# A nanobody against a DUF4325 domain-containing protein

The starting design was a 115-residue nanobody lying across the helices of a DUF4325 domain-containing protein from Gammaproteobacteria. Every structure and outcome here comes from comparing computed predictions, not from measurement.

Target sequence: MNTIKVYDLTGRNAISMQKGDKIYQILIENIMEKQKTILDFKDVSLFASPFFNAAIGHLLKDITIDELLIYMEPTNLNDTGKELLNLVISNALSFYSEKENKSE

Starting nanobody: QVQLQESGGGLVQAGGSLRLSCAASGSISDTDVVTWYRQAPGKQREWVATMKWADLILYASSVEGRFTLSRDNAKNTVYLQMNSLKPEDTAVYYCNLGRPGSRYWGQGTQVTVSS

Structure prediction before any mutation:
């Protein structure tokens, strides 16, 4: 089990794709090793879709939703962050499912 | 090792409702990831709905507003309430229970929606 203090990577504002990419690299490595990662959002107050898309939405290209949720757990995420994360996950699932169907 | 058994499938007319159950042989906790998938003949298995923690429930866009996922931890059972069924919902429905290091699948239950 691994805990990442998101504030140490993003500061108060988790808004950029570049910071999201850093979290993606940690998550994909830990998921492949079957290690749970807790993302601790304490003191992170502002969020934007590019961050969550890069960090988490991108994983759903190669990782199923059940695998993602087994191995990743957000904590101390404020209500705005929860809503945005859920939207990003839902959109990513639709996007990657639609892409698979069109390739047939 | 957890065993999963789906039930509640069957034949129903379009517009009808079914409730699928997924019974587990062991305890289900709030940190477990419960997912329903479905597979129609000749198609890839498709995600339907996922639940983790009481506040995180996600649905595929094709079923949102019509299907409701719930759980009863005392009965070790997860439910998928399916309303306003369409012929496109015809498939074998599979329950999946996930934990770190362990993923369990049921055998599936057939749902057939006639027009």
């Amino acid at each position: 089990m691994n805990t990442i203090k998101v504030y140490d990577l993003t500061g108060r504002n988790a808004i950029s794709m570049q910071k999201g990419d850093k979290i993606y690299q940690i998550l994909i490595e830990n998921i492949m090793e079957k290690q749970k990662t807790i993302l601790d959002f304490k003191d992170v107050s502002l969020f934007a879709s590019p961050f969550f898309n890069a960090a988490i939405g991108h994983l759903l290209k190669d990782i199923t939703i059940d695998e993602l949720l087994i191995y990743m757990e957000p904590t101390n995420l404020n209500d705005t962050g929860k809503e945005l994360l859920n939207l990003v996950i839902s959109n990513a699932l639709s996007f990657y499912s639609e892409k698979e169907n069109k390739s047939e | 090792q957890v065993q999963l058994q789906e039930s509640g499938g069957g034949l129903v007319q379009a517009g009808g409702s079914l409730r699928l159950s997924c019974a587990a042989s062991g305890s289900i906790s709030d940190t477990d990831v419960v997912t329903w998938y479905r597979q129609a003949p000749g198609k890839q298995r498709e995600w339907v709905a996922t639940m983790k923690w009481a506040d995180l429930i996600l649905y595929a866009s094709s079923v949102e507003g019509r299907f409701t996922l719930s759980r009863d931890n005392a009965k070790n059972t997860v439910y998928l309430q399916m309303n306003s069924l369409k012929p496109e919902d015809t498939a074998v429905y599979y329950c999946n229970l996930g934990r770190p290091g362990s993923r369990y699948w049921g055998q599936g239950t057939q749902v057939t929606v006639s027009s």

Residues are numbered sequentially along each chain, not by an antibody scheme. The nanobody's Val33 and Thr50 rested against a target helix bearing the hydrophobic Ile65, Leu69 and Ile70, while its Tyr37 hydrogen-bonded to Asp66 and its Arg103 formed salt bridges with Asp66 and Glu67 on the same helix. Trp53 of CDR2 covered the target's strand residues Glu73 and Pro74, and framework Trp47 reached Leu93 on a second target helix.

Each mutant was made from the current lead, the best design up to that point, and compared with it.

## CDR2 and its neighbors

The CDR2 mutation Ile57→Lys was predicted to be tolerated, with essentially no change, and was not kept. Neither side chain touched the target consistently, so the added charge probably had little to act on. Next door, the binder's Leu56 picked up a contact with the target's Asn86.

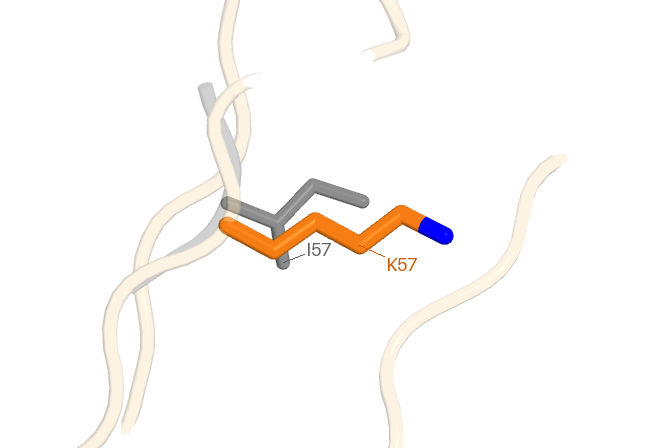
Ile57→Lys, with no target residue near enough to draw; in the close-ups the old side chain is gray, the new one orange and target residues blue. Throughout, dashed lines are the polar contacts of just the one model drawn; the text counts only contacts that most of the models share.

With Thr50→Phe, also in CDR2, computed binding fell sharply. Threonine had sat against the target's Ile65, whereas the mutant could not be placed reliably. A phenyl ring suits isoleucine chemically, so the likelier problem was lack of room.

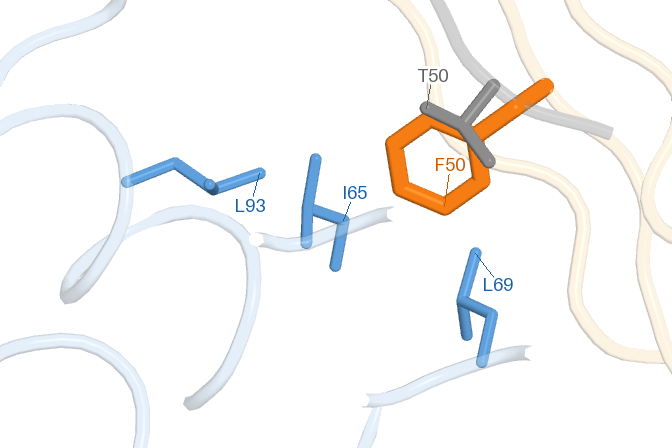
Thr50→Phe with target residues Ile65, Leu69 and Leu93.

Leu58→Glu, further along CDR2, came out behind in the prediction. Leucine had only grazed the target, while glutamate lay against its Ile89, Ser90 and Leu93 and hydrogen-bonded to Ser90. Placing a carboxylate among hydrocarbon side chains may have cost more than that bond repaid. The binder's Arg103 also lost its salt bridge to the target's Glu67.

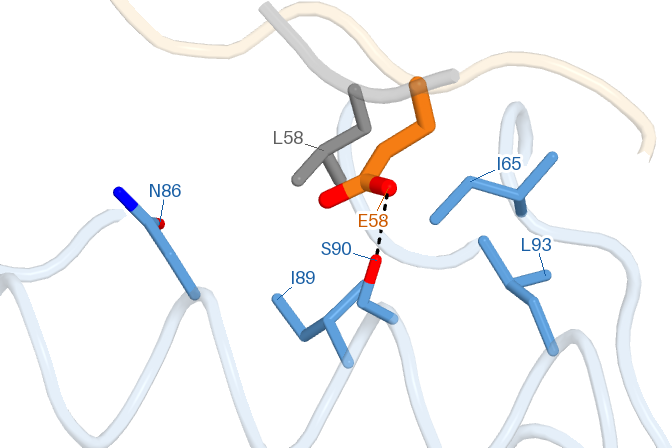
Leu58→Glu with target residues Ile65, Asn86, Ile89, Ser90 and Leu93.

A mutant combining Leu56→Arg in CDR2 with Arg99→Tyr in CDR3 was far less likely to bind, by the model. Leu56 had leaned on the target's Leu69, and Arg99 had brushed its Ile70 and Tyr71. No dependable complex emerged. Replacing a leucine pairing with a charge is a plausible cause, but the two mutations could not be separated.

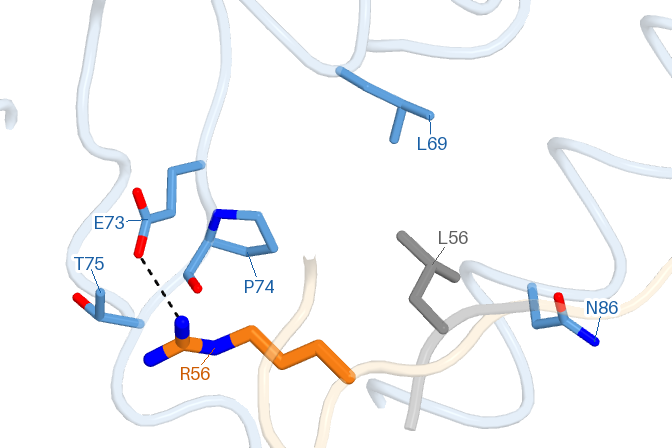
Leu56→Arg with target residues Leu69, Glu73, Pro74, Thr75 and Asn86.

Thr35→His in CDR1, together with Thr50→Val in CDR2, was predicted to bind more weakly. Histidine pressed against the target's Asp66, which Thr35 had hardly reached, and position 50 traded the target's Ile65 for Leu69. The hydrogen bonds from binder Tyr37 to Asp66 and from the Gly101 backbone to Tyr71 disappeared, although Lys52 gained one to the target's Met72 backbone. The larger histidine may have disturbed the surroundings of Asp66, but neither mutation was tested alone. The starting design remained the current lead.

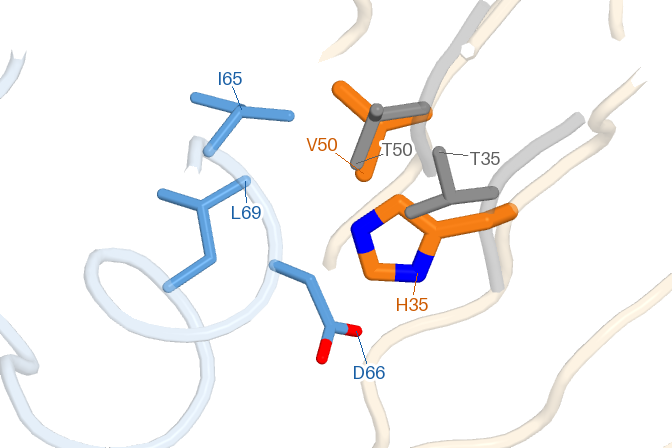
Thr50→Val and Thr35→His with target residues Ile65, Asp66 and Leu69.

## CDR2 and CDR3 across the helices and strand

Leu58→Pro in CDR2 and Gly98→Arg in CDR3 together raised computed binding, and this mutant became the current lead. Both original residues had made only glancing contact. Now proline rested on the target's Ile89, and arginine lay along its Asp66 and Ile70, a setting suited to a long hydrocarbon stem with a positive tip.

The nanobody also shifted. Its Asp55 formed a salt bridge with the target's Lys82, and its Trp47 left Ile65 for Ser90. The Tyr37 hydrogen bond to target Asp66 and the Leu56 contact with target Leu69 were lost.

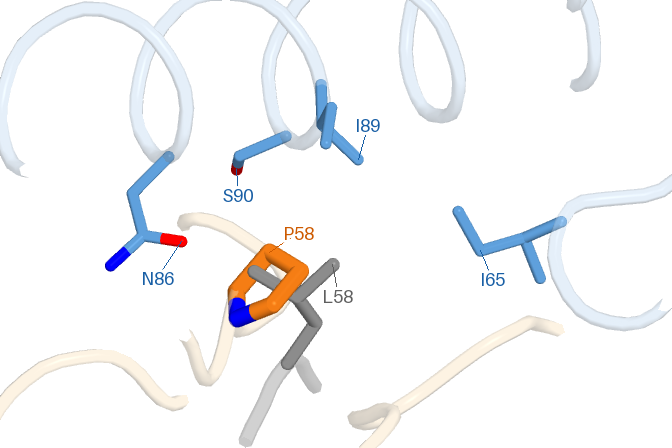
Leu58→Pro with target residues Ile65, Asn86, Ile89 and Ser90.

The CDR3 reversion Arg98→Gly, which left Pro58 in place, lowered computed binding. Glycine gave up the contact with the target's Asp66 and scarcely reached Ile70. Some earlier contacts returned, including binder Trp47 on target Ile65, but did not compensate. Arg98 therefore contributed in its own right and was retained, while the share due to Pro58 stayed unknown.

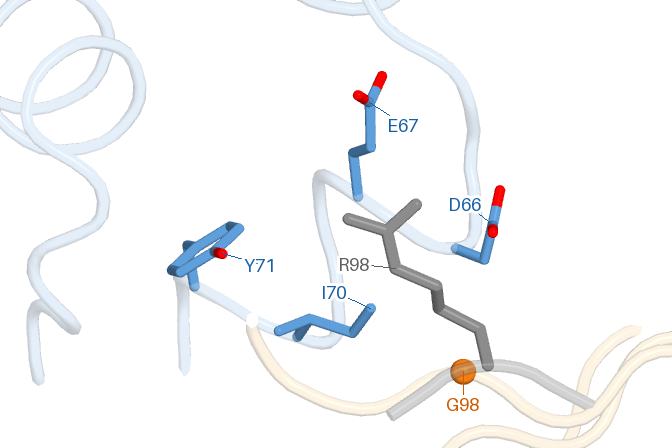
Arg98→Gly with target residues Asp66, Glu67, Ile70 and Tyr71.

Thr50→Phe, made this time in the CDR2 of the new lead, was predicted to be severely damaging. Threonine had still been touching the target's Ile65, and phenylalanine again left the binding geometry unresolved. The shifted arrangement apparently offered no more space for a ring.

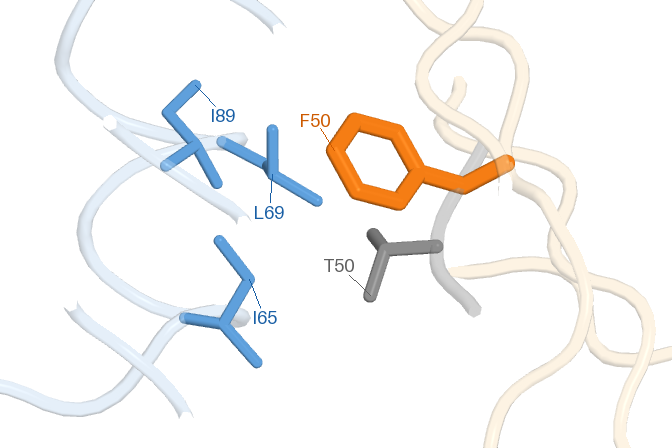
Thr50→Phe with target residues Ile65, Leu69 and Ile89.

Trp53→Gly in CDR2 came out ahead in the prediction and became the current lead. Tryptophan had covered the target's Leu69, Glu73 and Pro74, whereas glycine made no lasting contact. The binder's Leu56 moved from target Asn86 onto Pro74, its Asp55 gained a backbone hydrogen bond with Asn86, and its Ser61 hydrogen-bonded to Ser94. Removing the bulky indole may have let the loop settle against the second helix, so even a residue with many contacts can stand in the way of a better fit.

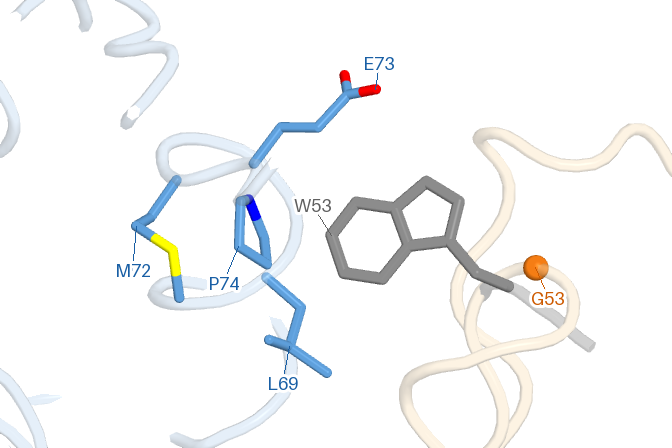
Trp53→Gly with target residues Leu69, Met72, Glu73 and Pro74.

## Around the target's Ile65–Tyr71 helix

The CDR2 mutant Thr50→Glu was predicted to bind far more weakly. The threonine contact with the target's Ile65 gave way to a complex the model could not settle. Glutamate is both longer and charged, and probably fitted poorly in a confined hydrophobic site near the target's acidic Asp66.

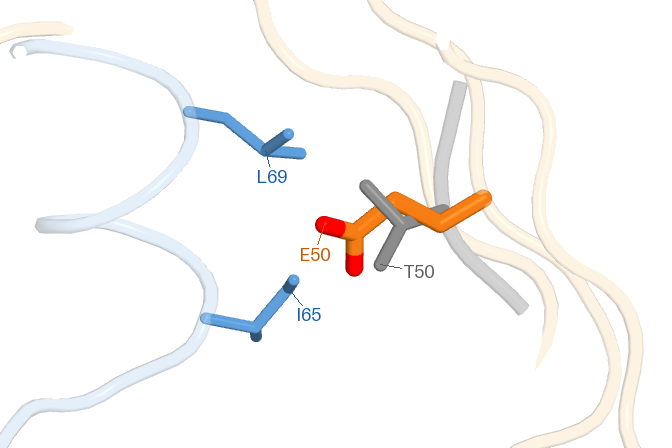
Thr50→Glu with target residues Ile65 and Leu69.

Ser102→Gly in CDR3 was predicted to be advantageous and was carried forward as the current lead. Neither residue engaged the target steadily, and the binder's Arg98 actually lost a salt bridge to the target's Asp66. The contacts did not explain the gain, though glycine may have eased the backbone conformation of the loop.

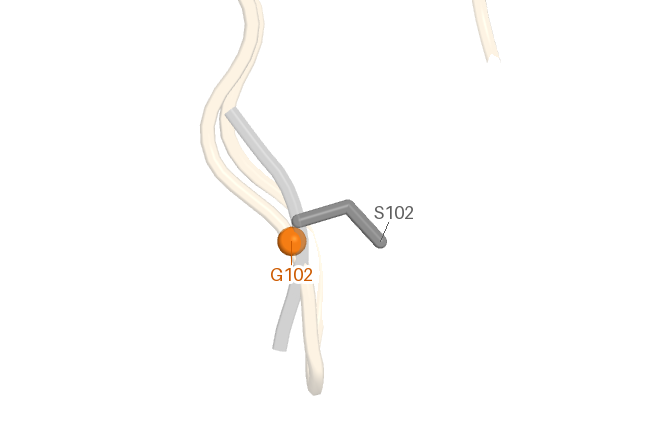
Ser102→Gly, with no target residue near enough to draw.

When Thr50→Trp in CDR2 was paired with Arg103→Tyr in CDR3, computed binding went down steeply. Thr50 had met the target's Ile65, and Arg103 had bridged its Asp66 and Glu67. The mutant had no credible placement. Tryptophan probably overfilled the site, as phenylalanine seemed to, while tyrosine removed the charge facing the two acids. Either could have been enough.

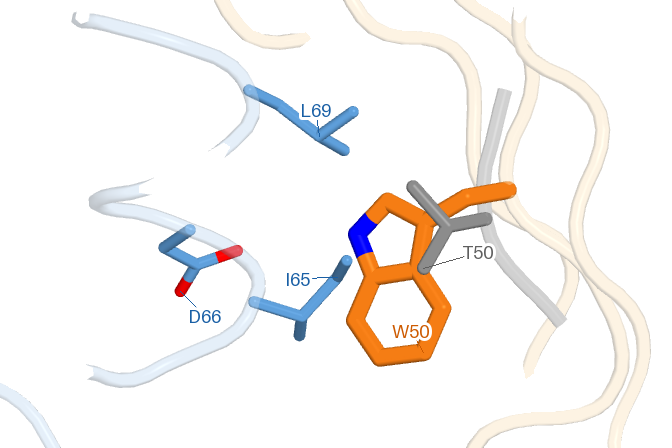
Thr50→Trp with target residues Ile65, Asp66 and Leu69.

Val33→Arg in CDR1 made the nanobody much less likely to bind, by the model. Valine had nestled among the target's Asp66, Leu69 and Ile70, and with arginine the arrangement became uncertain. Although Asp66 offered an opposite charge, the site seemed to need a compact nonpolar residue.

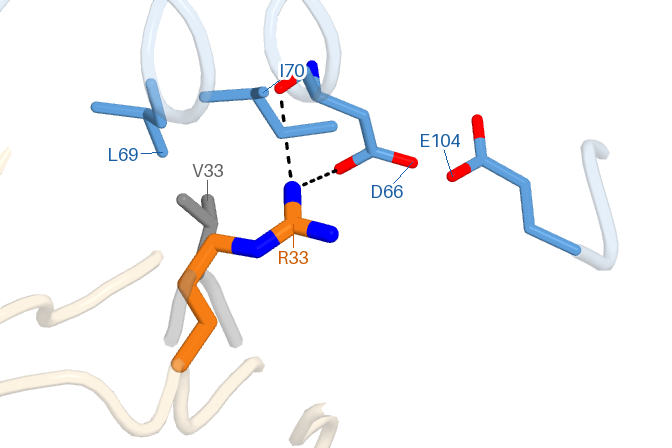
Val33→Arg with target residues Asp66, Leu69, Ile70 and Glu104.

Leu56→Pro in CDR2, combined with Arg103→Tyr in CDR3, finished far behind in the prediction. Leu56 had by now been lying between the target's Pro74 and Leu85, with Arg103 still paired to Asp66 and Glu67. The model found no convincing complex. Proline shortens the side chain and constrains the backbone, and tyrosine cannot form salt bridges, but their separate costs remained unknown.

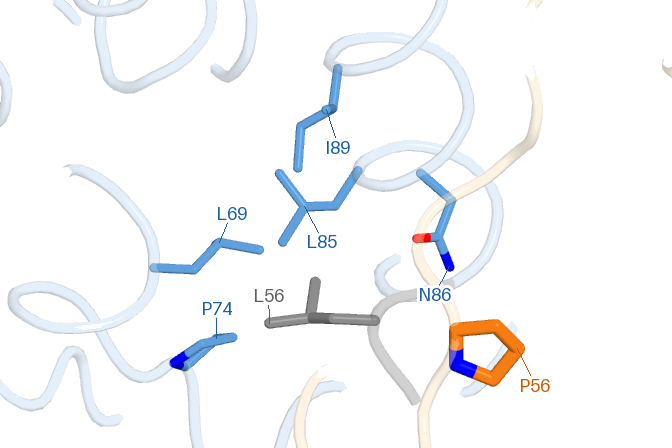
Leu56→Pro, laid onto the earlier design's pose, with target residues Leu69, Pro74, Leu85, Asn86 and Ile89.

The CDR1 mutation Val33→Glu caused a large drop in computed binding. Valine's fit against the target's Asp66, Leu69 and Ile70 was lost, with no well-defined arrangement in its place. Repulsion from Asp66 may have contributed, but since arginine had also fared badly, a long charged side chain of either sign appeared unsuitable.

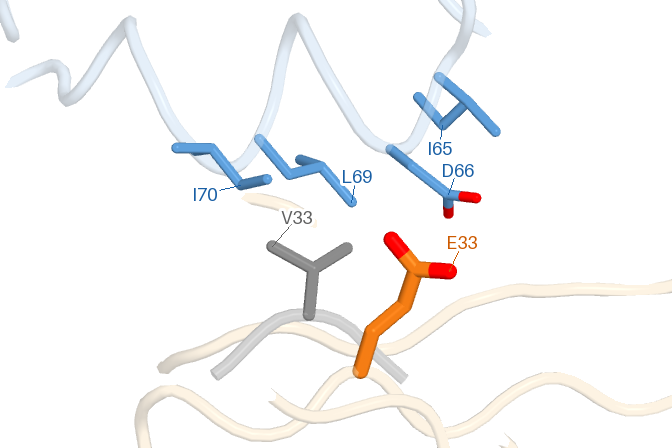
Val33→Glu with target residues Ile65, Asp66, Leu69 and Ile70.

Arg99→Leu in CDR3 left computed binding about level, and the current lead stayed as it was. Both side chains merely skimmed the target's Ile70. Unlike its neighbor Arg98, this arginine seemed to add little to recognition.

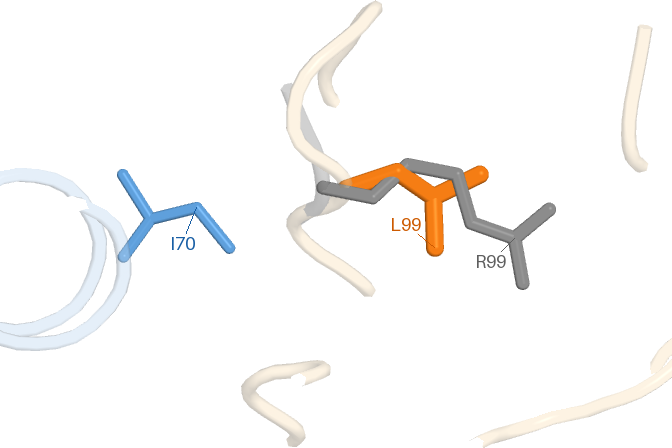
Arg99→Leu with target residue Ile70.

## The patch at the target's Pro74 and Leu85

A mutant carrying Thr31→Tyr in CDR1 and Leu56→Tyr in CDR2 was predicted to bind much more weakly. Position 31 stayed peripheral, brushing the target's Ile70 instead of Lys36, and Tyr56 kept leucine's contacts with target Pro74 and Leu85. Despite a few new contacts elsewhere, the binder's Asp55 lost both its salt bridge to Lys82 and its backbone hydrogen bond to Asn86. The ring at 56 may have displaced its neighbor, although an effect of Tyr31 could not be excluded.

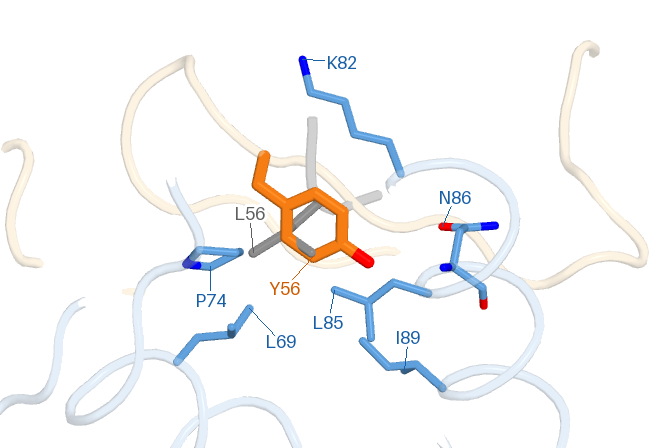
Leu56→Tyr with target residues Leu69, Pro74, Lys82, Leu85, Asn86 and Ile89.

Two CDR2 mutations, Leu56→Phe and Tyr59→Phe, were jointly predicted to be damaging and were not kept. Phe56 touched the target's Lys82 and Ile89 in addition to Pro74 and Leu85, while the backbone hydrogen bond at position 59 moved from target Ser90 to Asn86. That switch suggested the loop had slid along the helix, perhaps to accommodate the ring, but neither mutation could be singled out.

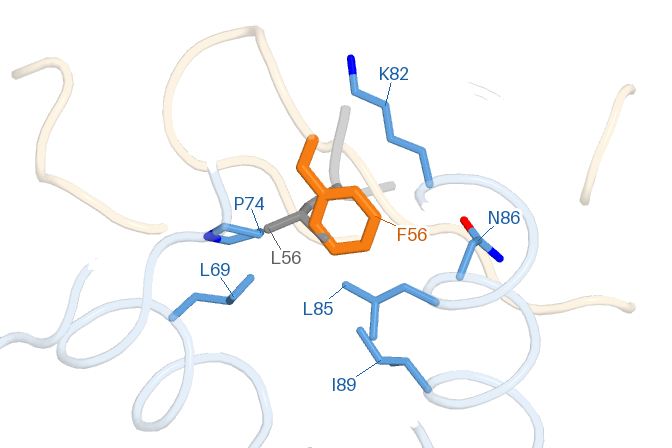
Leu56→Phe with target residues Leu69, Pro74, Lys82, Leu85, Asn86 and Ile89.

## The resulting interface

The best design carried Trp53→Gly, Leu58→Pro, Gly98→Arg and Ser102→Gly. It came out far ahead of the start in the prediction, with a confidently modelled interface.

Final nanobody: QVQLQESGGGLVQAGGSLRLSCAASGSISDTDVVTWYRQAPGKQREWVATMKGADLIPYASSVEGRFTLSRDNAKNTVYLQMNSLKPEDTAVYYCNLRRPGGRYWGQGTQVTVSS

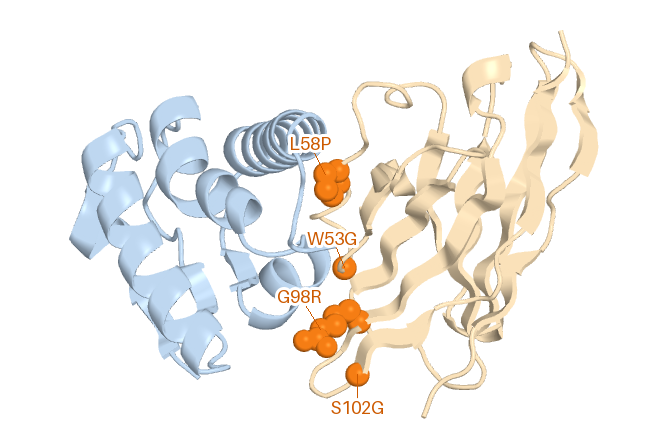
The final complex, with the target pale blue, the binder pale orange and the side chains that differ from the start as orange spheres.

The predictions favored compact binder residues against the target's Ile65, Leu69 and Ile70, supplied by Val33 and Thr50, with Lys52 hydrogen-bonding to the target backbone at Leu69 and Met72. They favored positive charge facing the target's Asp66 and Glu67. Binder Arg98 lay along Asp66 and Ile70 and bridged to Glu67, while Arg103 paired with both acids, although it was never mutated alone.

Toward the second helix, the preferred design placed Leu56 on the target's Pro74 and Leu85, Pro58 on Ile89, Trp47 on Ser90 and Leu93, and acidic Asp55 against Lys82. Backbone hydrogen bonds tied binder residues 55, 57 and 59 to the target's Asn86 and Ser90. Glycine was favored at 53 and 102, where it made no steady contact, and the single substitutions tried at 57 and 99 mattered little.

The predictions argued against long charged side chains at binder position 33, aromatic rings or glutamate at 50, and glutamate at 58. Every replacement of Leu56 also fell behind, though always in company with another mutation. Overall, the model favored small residues that let the loops lie close, with charged ones reserved for accessible partners on the target.